# Fitting a nanobody to a strand edge and helix on a UBC core domain

An exposed β-strand beside a helix poses a mixed chemical problem. The strand offers backbone groups that need precisely placed hydrogen bond partners, while the surrounding surface mixes nonpolar side chains with charges that are costly to strip of water. The site here was of that kind, on a eukaryotic UBC core domain-containing protein, and the binder was a nanobody (VHH).

Target sequence, possibly one domain of the protein: MRHWTGTIIGPPNTVHDGRIYTLKIYCDENYPNKPPQVRFETRVAMNGVSDTGVVDLQRFPLLASWNREDTMEKVLVVLRREMASPANRKLPQPQEGTIY

Starting nanobody: QVQLVESGGGPVEAGGSLRLSCAASGRDINKYALAWFRQAPGKEREFLSVLIWSSGRSSIADSVKGRFTMSRDPAKITVYLQMNGLKPEDTAVYYCAARSNLEFIRLDDLGSFDDWGQGTQVTVSS

All structures were modeled, so read every effect on binding as a prediction, not a measurement. Numbering is sequential along each chain and follows no antibody scheme.

In the starting model, the nanobody's CDR2 rested Ile52, Arg57 and Ser59 against target Ile20, and Arg57 also formed a salt bridge with target Glu96. In CDR3, Glu103 and Phe104 lay against the target helix, Ile105 paired its backbone with target Thr7, and Arg106 and Leu107 touched target Trp4 and Thr5, respectively. Each candidate carried mutations in the nanobody and was compared with the parent sequence, meaning the best design up to that point.

## CDR3 between the strand and the helix

R106F was predicted to stabilize the complex. Binder Arg106 had packed only against target Trp4, whereas the phenylalanine also reached Gly6 on the strand and Met72, Glu73 and Leu76 on the helix. Nearby, binder Asp108 gained a hydrogen bond to target Thr5, and binder Asp109 met target Trp4. An uncharged ring probably suited this largely nonpolar space better than a guanidinium group, which prefers to stay hydrated. This candidate became the parent sequence.

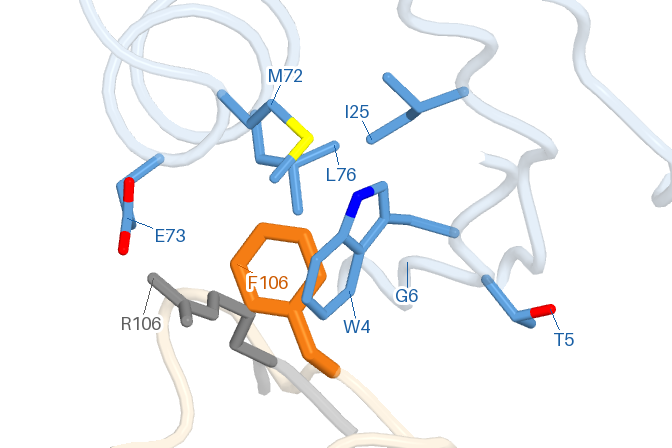
R106F, with the old side chain in gray, the new one in orange and target residues in blue, including Trp4, Gly6, Met72, Glu73 and Leu76. Dashes in these pictures mark polar contacts in a single prediction; the discussion ignores those that don't recur across predictions.

R99I, near the base of CDR3, was predicted to be neutral and was not adopted. Neither side chain made a lasting contact with the target. Elsewhere, binder Glu103 gained a backbone hydrogen bond with target Ile9 and a salt bridge with target Arg80, while some packing against target Trp4, Gly6 and Glu96 was lost. These changes may have offset one another.

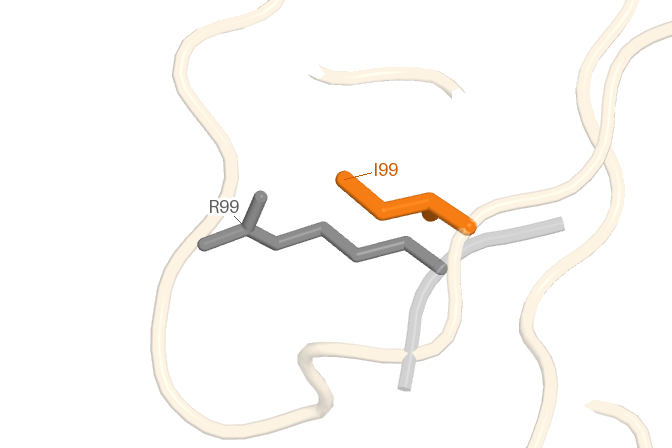
R99I, with no target residue near enough to be drawn.

The I105L candidate ranked lower than the parent sequence. Leucine preserved the backbone hydrogen bond with target Thr7 and added packing against it, and binder Glu103 again engaged target Ile9 and Arg80. The contacts therefore did not explain the drop, and isoleucine stayed.

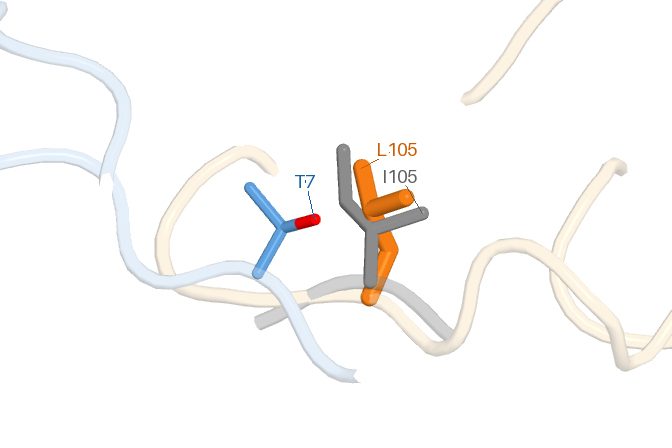
I105L beside target Thr7.

F106Q was predicted to be strongly deleterious. The parent's Phe106 had spanned target Trp4, Gly6, Met72, Glu73 and Leu76, but the glutamine variant could not be placed reliably on the target, leaving no new contacts to interpret. Together with the arginine comparison, this suggested that a flexible polar side chain was a poor substitute for the ring.

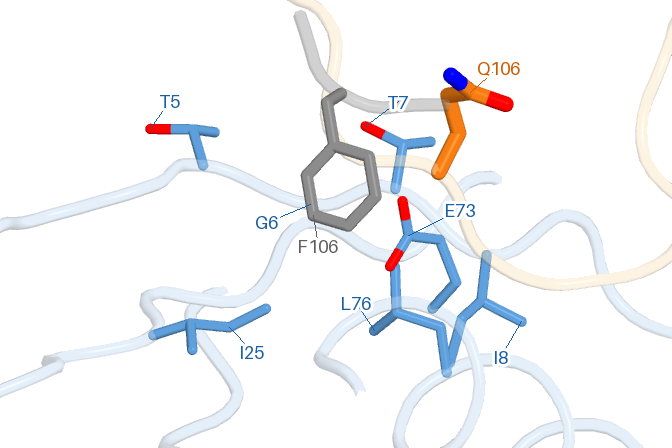
F106Q laid onto the earlier design's pose, among target residues including Gly6, Ile8, Ile25, Glu73 and Leu76.

## CDR1 and the flanks of CDR3

A33V+R99I ranked higher, and both mutations entered the parent sequence. In CDR1, Ala33 had made no steady contact, while valine just grazed target Ile9. Binder position 99 remained off the interface. Binder Glu103 gained its links to target Ile9 and Arg80, and some packing against target Trp4 and Gly6 disappeared, but R99I alone had done that too without benefit. The difference thus pointed to Val33, either by itself or in cooperation with Ile99, perhaps through better support of the binding loops.

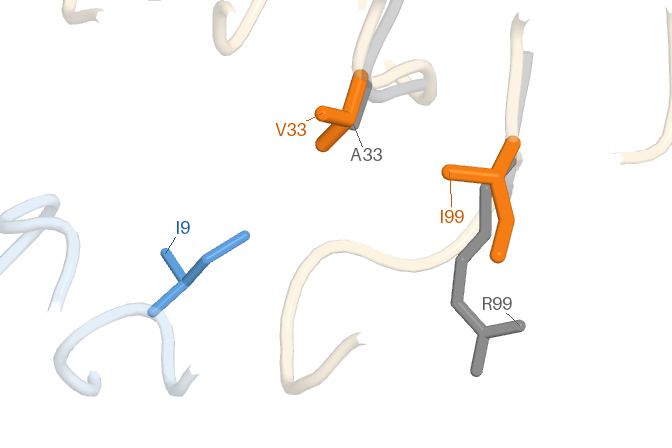
A33V+R99I, shown with target Ile9.

For D108Q, the prediction was harmful. Like aspartate, glutamine packed against target Trp4 and Thr5 and hydrogen bonded to the Thr5 backbone, and it additionally reached target Met1. No lost contact accounted for the result, a reminder that touching more of the target need not improve a design. Asp108 was retained in the binder.

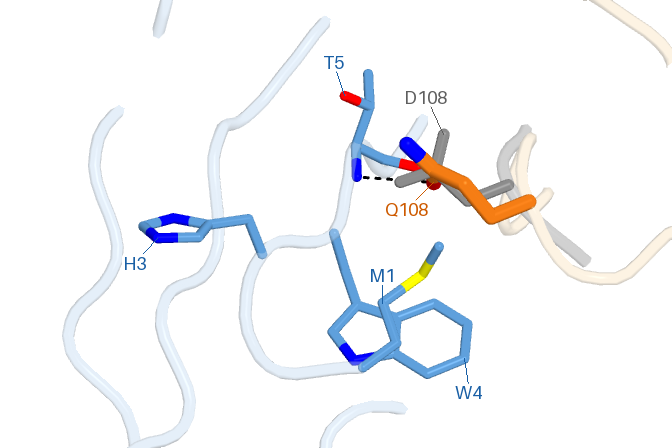
D108Q near target Met1, His3, Trp4 and Thr5.

## CDR2 around target Ile20

I52V+R57S was predicted to destabilize the complex and was set aside. Binder Val52 still touched target Ile9 and Ile20. Binder Arg57 had hydrogen bonded to the backbones of target Asp17 and Gly18 and paired its charge with target Glu96. Serine kept the Gly18 bond and touched Ile20, but lost Asp17 and replaced the salt bridge with a hydrogen bond. A new bond from binder Ser55 to target Gly18 did not rescue the candidate. Either the missing charge or the smaller side chain at 52 could have been responsible.

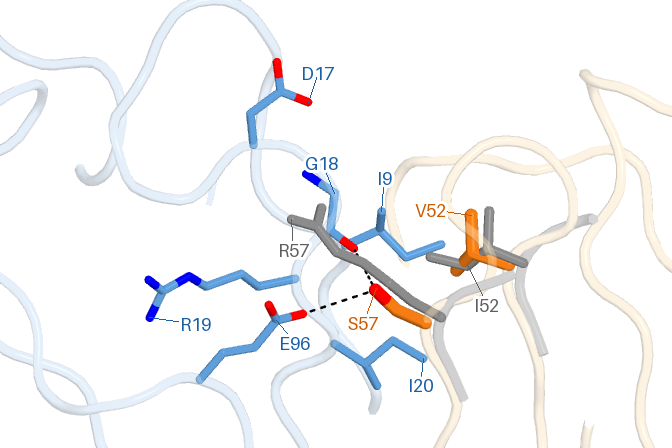
I52V+R57S, with target Ile9, Asp17, Gly18, Ile20 and Glu96 among the residues drawn.

R57M+S59T also ranked lower. Binder Met57 only brushed target Gly18, Ile20 and Glu96, with none of arginine's hydrogen bonds or its salt bridge. Binder Thr59 rested on target Ile20 as serine had. Methionine offers much of arginine's length, but it has neither a positive charge nor side-chain donors for backbone carbonyls.

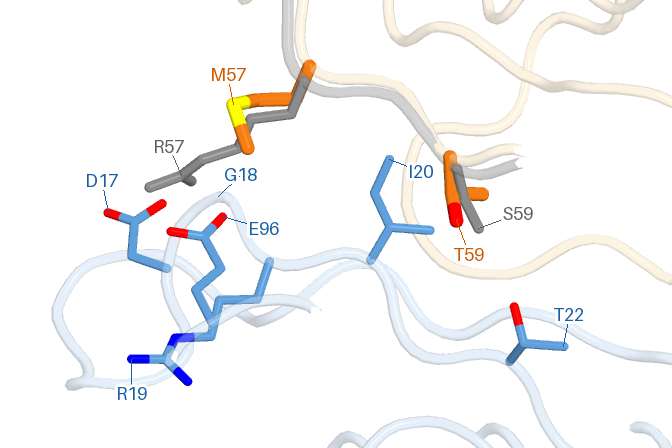
R57M+S59T facing target residues including Asp17, Gly18, Ile20 and Glu96.

On its own, S59T was predicted to be harmless, though it brought no gain and was not kept. Both side chains packed against target Ile20. This made R57M the likely cause of the preceding loss, and it supported the inference that binder Arg57 mattered for its polar interactions.

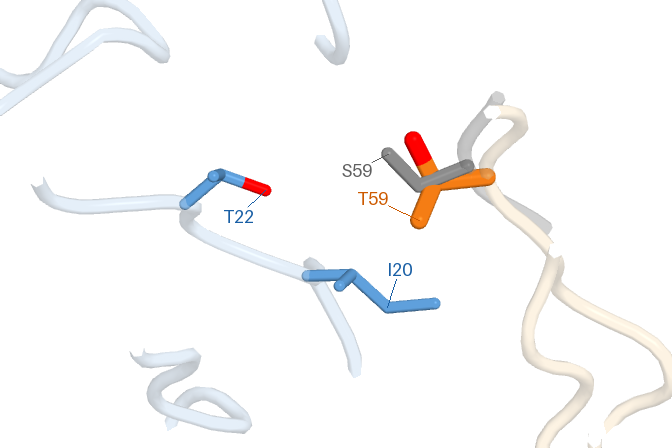
S59T next to target Ile20 and Thr22.

## The path of CDR3 past target Ile9 and Arg80

With E103Y, the design ranked far lower. Tyrosine retained the backbone hydrogen bond with target Ile9 and still lay against target Arg80, but the salt bridge to that arginine was gone. Since the other contacts survived, charge pairing was the likeliest thing that glutamate supplied in this pose, and the parent sequence kept it.

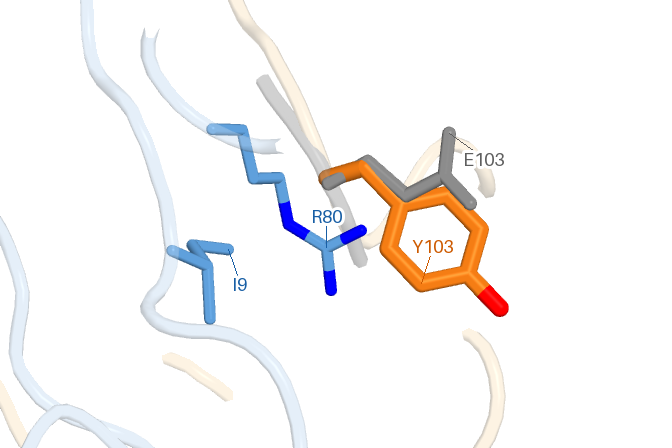
E103Y with target Ile9 and Arg80.

L110G was predicted to be beneficial and was carried forward. Neither leucine nor glycine held a steady contact with the target, yet CDR3 changed its alignment. Binder Phe104 took over the backbone bond with target Ile9 and packed against Ile9 and Arg80, while binder Glu103 lost its contacts there, including the salt bridge. In this new parent sequence, binder Ile105 and Leu107 faced the target helix. Glycine permits backbone angles that leucine disfavors, which may have let the loop settle differently. The value of the salt bridge apparently depended on the pose.

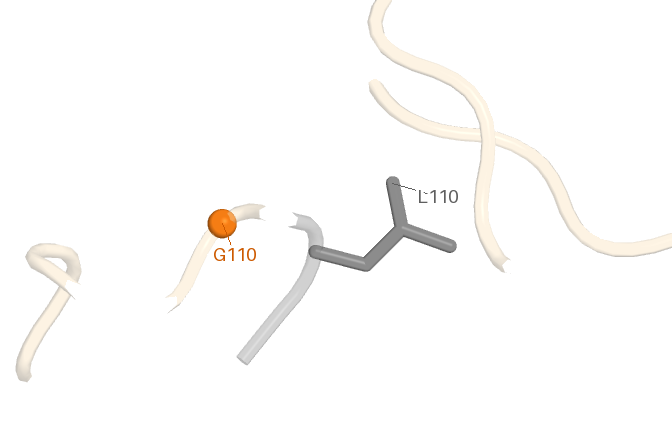
L110G, with no target residue within drawing range.

## The target strand and the adjoining CDR2 surface

S58T ranked about level with the parent sequence, which stayed unchanged. Serine and threonine both made only glancing contact with target Ile20, so the extra methyl group seemed to have little to do. Binder Leu107 picked up packing against target Leu76 without an evident benefit.

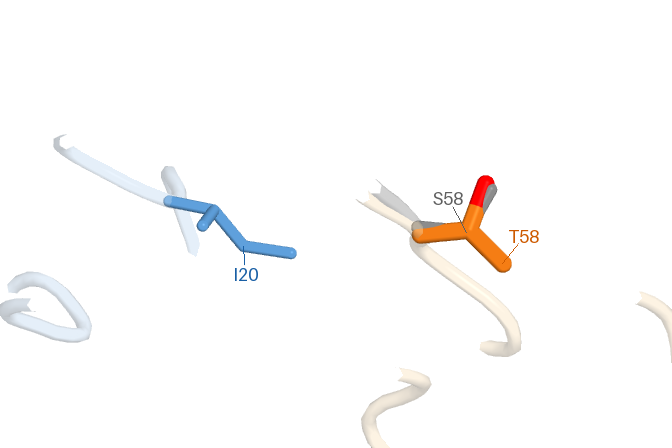
S58T near target Ile20.

The mutation D108S was predicted to be deleterious. Serine reproduced aspartate's contacts with target Thr5, including the pairing between their backbones, but neighboring binder Asp109 lost its packing against target Trp4. The cost may have been indirect, arising from how this stretch of the loop was held.

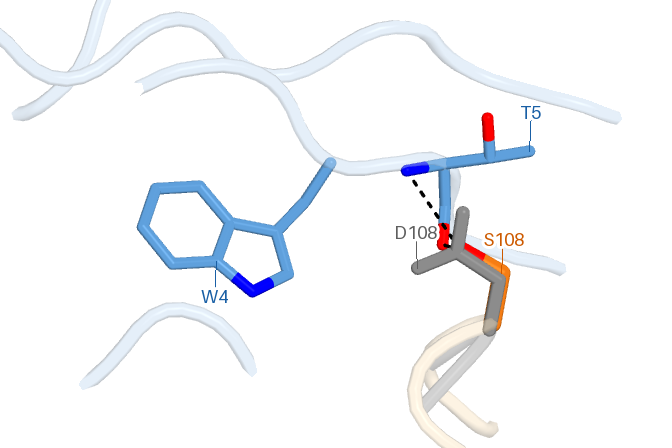
D108S alongside target Trp4 and Thr5.

V50W was predicted to destabilize the complex severely. Binder Val50 had touched target Ile20, and tryptophan reached target Thr7 as well. Around it, binder Ser59 lost contact with Ile20, and binder Arg57 gave up its hydrogen bond to target Asp17 and its packing against Gly18, leaning on Ile20 instead. The bulky indole probably crowded a patch that was already filled. An added contact between binder Leu107 and target Leu76 did not compensate, and valine stayed.

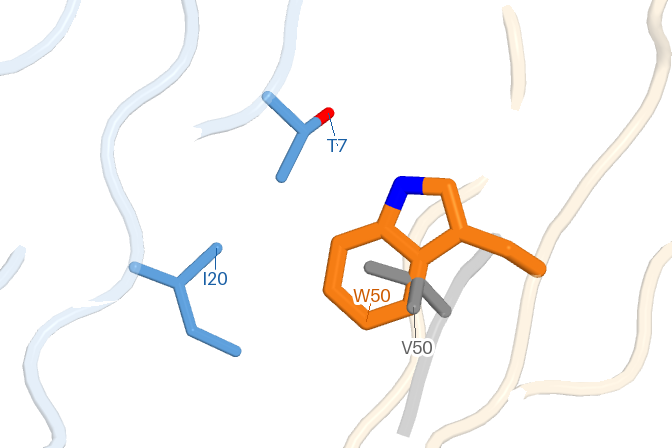
V50W against target Thr7 and Ile20.

D108H came out as neutral in the prediction and was not adopted. Histidine kept the backbone pairing and packing with target Thr5. It lost aspartate's side-chain bond to the Thr5 backbone, but touched target Gly6 and hydrogen bonded to target Thr7, possibly an even trade. A negative charge was therefore not essential at binder position 108, although the glutamine and serine results showed that polarity alone was not enough.

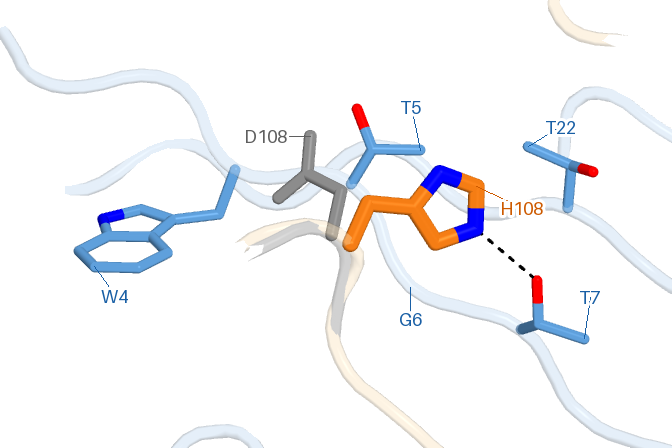
D108H with target Trp4, Thr5, Gly6, Thr7 and Thr22.

## Nonpolar contacts on the helix and around target Ile9

L107T ranked far below the parent sequence. Both leucine and threonine contacted target Met72 and Glu73, so the partners alone did not explain the difference. Threonine is shorter and carries a hydroxyl, and it plausibly buried less nonpolar surface while bringing a polar group into the space between strand and helix.

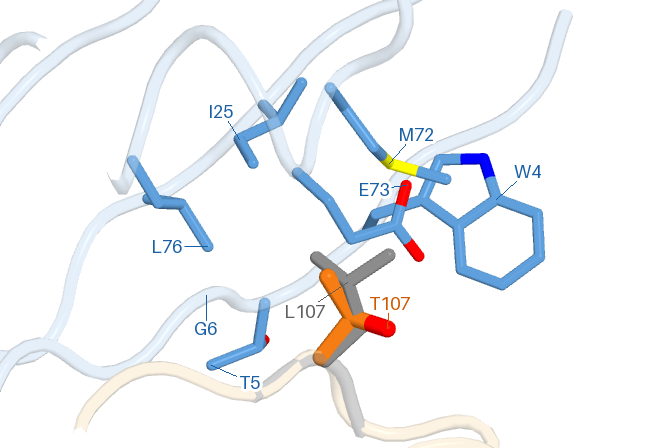
L107T among target residues including Trp4, Met72, Glu73 and Leu76.

In CDR1, V33I was predicted to be harmless but no improvement. Binder Val33 by now packed against target Ile9, and isoleucine did the same. The extra carbon found no new partner, and valine remained.

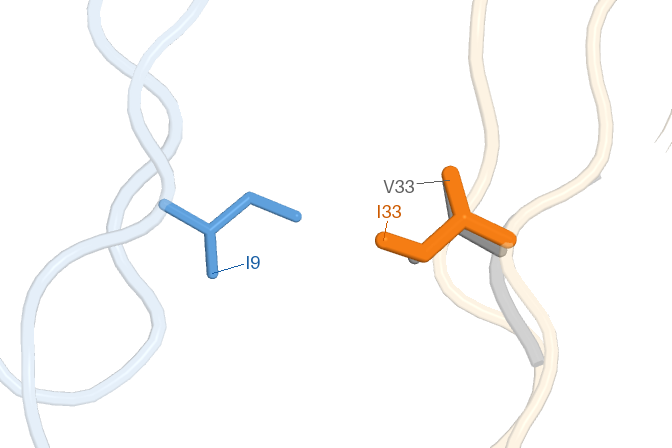
V33I beside target Ile9.

S54R+I105F was predicted to be helpful, and the pair joined the parent sequence. Binder position 54 had no persistent target contact before or after. Binder Ile105 had packed against target Ile8, Glu73, Leu76, Val77 and Arg80, but the pose shifted, and Phe105 lay over target Thr7 and Ile9 with a backbone hydrogen bond to Thr7. Binder Glu103 took back the Ile9 backbone bond from Phe104 and recovered its salt bridge with target Arg80. The loop thus resembled its earlier alignment, now with a broad ring covering the strand, which leucine could not have supplied. That made Phe105 a plausible contributor, but neither mutation was tested alone.

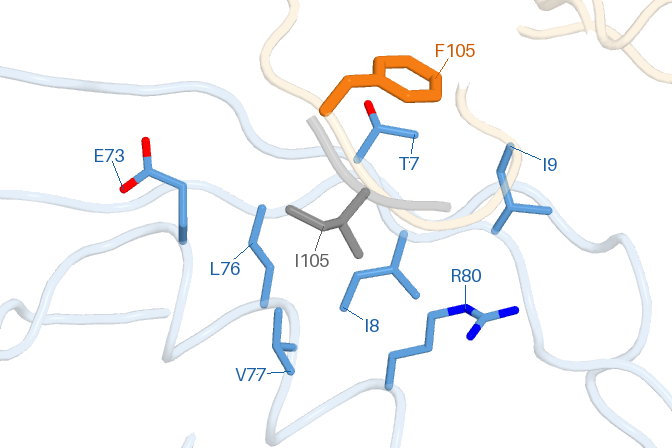
I105F, with target Thr7, Ile8, Ile9, Glu73, Leu76, Val77 and Arg80.

F106Y+L107A was predicted to be very harmful and was discarded. Binder Tyr106 kept the helix contacts with target Met72, Glu73 and Leu76 but lost Gly6. Binder Leu107 had paired its backbone with target Thr5 and packed against Thr5 and Thr7, whereas alanine held no steady contact. Farther away, binder Arg57 lost its bonds to target Asp17 and Gly18. New salt bridges, from binder Arg54 to target Asp17 and from binder Asp62 to target Lys24, did not make up for this. Burying a hydroxyl, removing the leucine, or both could have unsettled the interface.

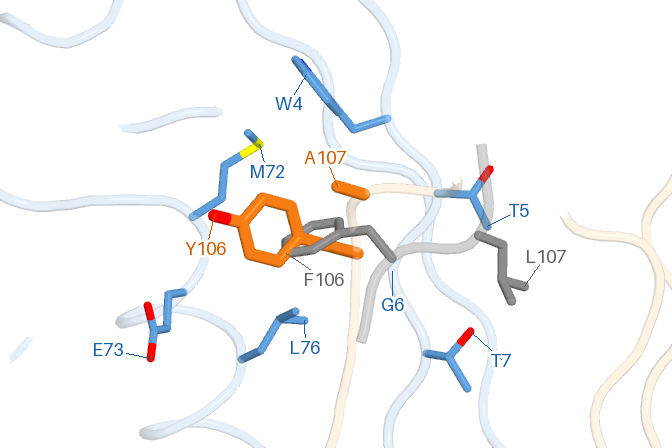
F106Y+L107A, with target Trp4 through Thr7 and Met72, Glu73 and Leu76.

## The interface as a whole

The best design carried A33V+S54R+R99I+I105F+R106F+L110G. It ranked far higher than the starting nanobody, and its interface was predicted with confidence.

Final sequence: QVQLVESGGGPVEAGGSLRLSCAASGRDINKYVLAWFRQAPGKEREFLSVLIWRSGRSSIADSVKGRFTMSRDPAKITVYLQMNGLKPEDTAVYYCAAISNLEFFFLDDGGSFDDWGQGTQVTVSS

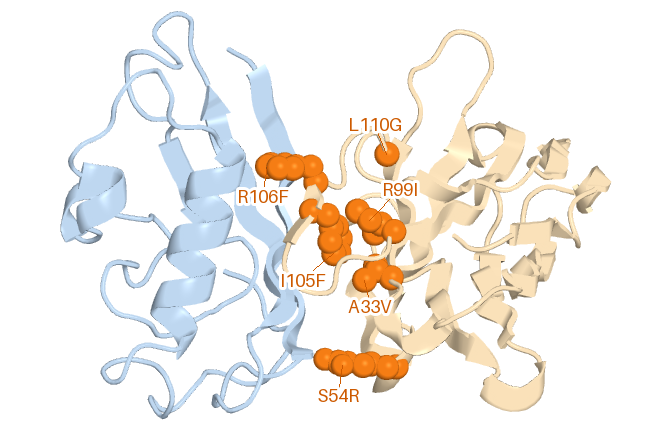
The whole final complex, with the target in pale blue, the binder in pale orange and side chains that differ from the start as orange spheres.

The predictions favored a CDR3 that followed the target strand with its backbone while presenting nonpolar side chains to both strand and helix. Binder Glu103, Phe105 and Leu107 made backbone pairs with target Ile9, Thr7 and Thr5, respectively. Between them, binder Phe104 and Phe106 faced the helix, with the ring at 106 having the clearest support from single mutations. This segment did best with a negative charge at 103 opposite target Arg80, a sizable nonpolar side chain at 107, and aspartate or histidine at 108. Glycine was preferred to leucine at 110, even without touching the target.

Around target Ile9 and Ile20, the models favored moderate aliphatic side chains at binder positions 33, 50 and 52, and accepted serine or threonine at 58 and 59. Arginine suited binder position 57, where it could reach both the target's backbone at Asp17 and Gly18 and the charge of target Glu96.

The predictions argued against arginine or glutamine at binder position 106, a small or polar residue at 107, tryptophan at 50, and uncharged replacements at 57 or 103. Extra contacts alone were a poor guide, and because CDR3 could change alignment, each side-chain preference was best judged in the pose where it arose.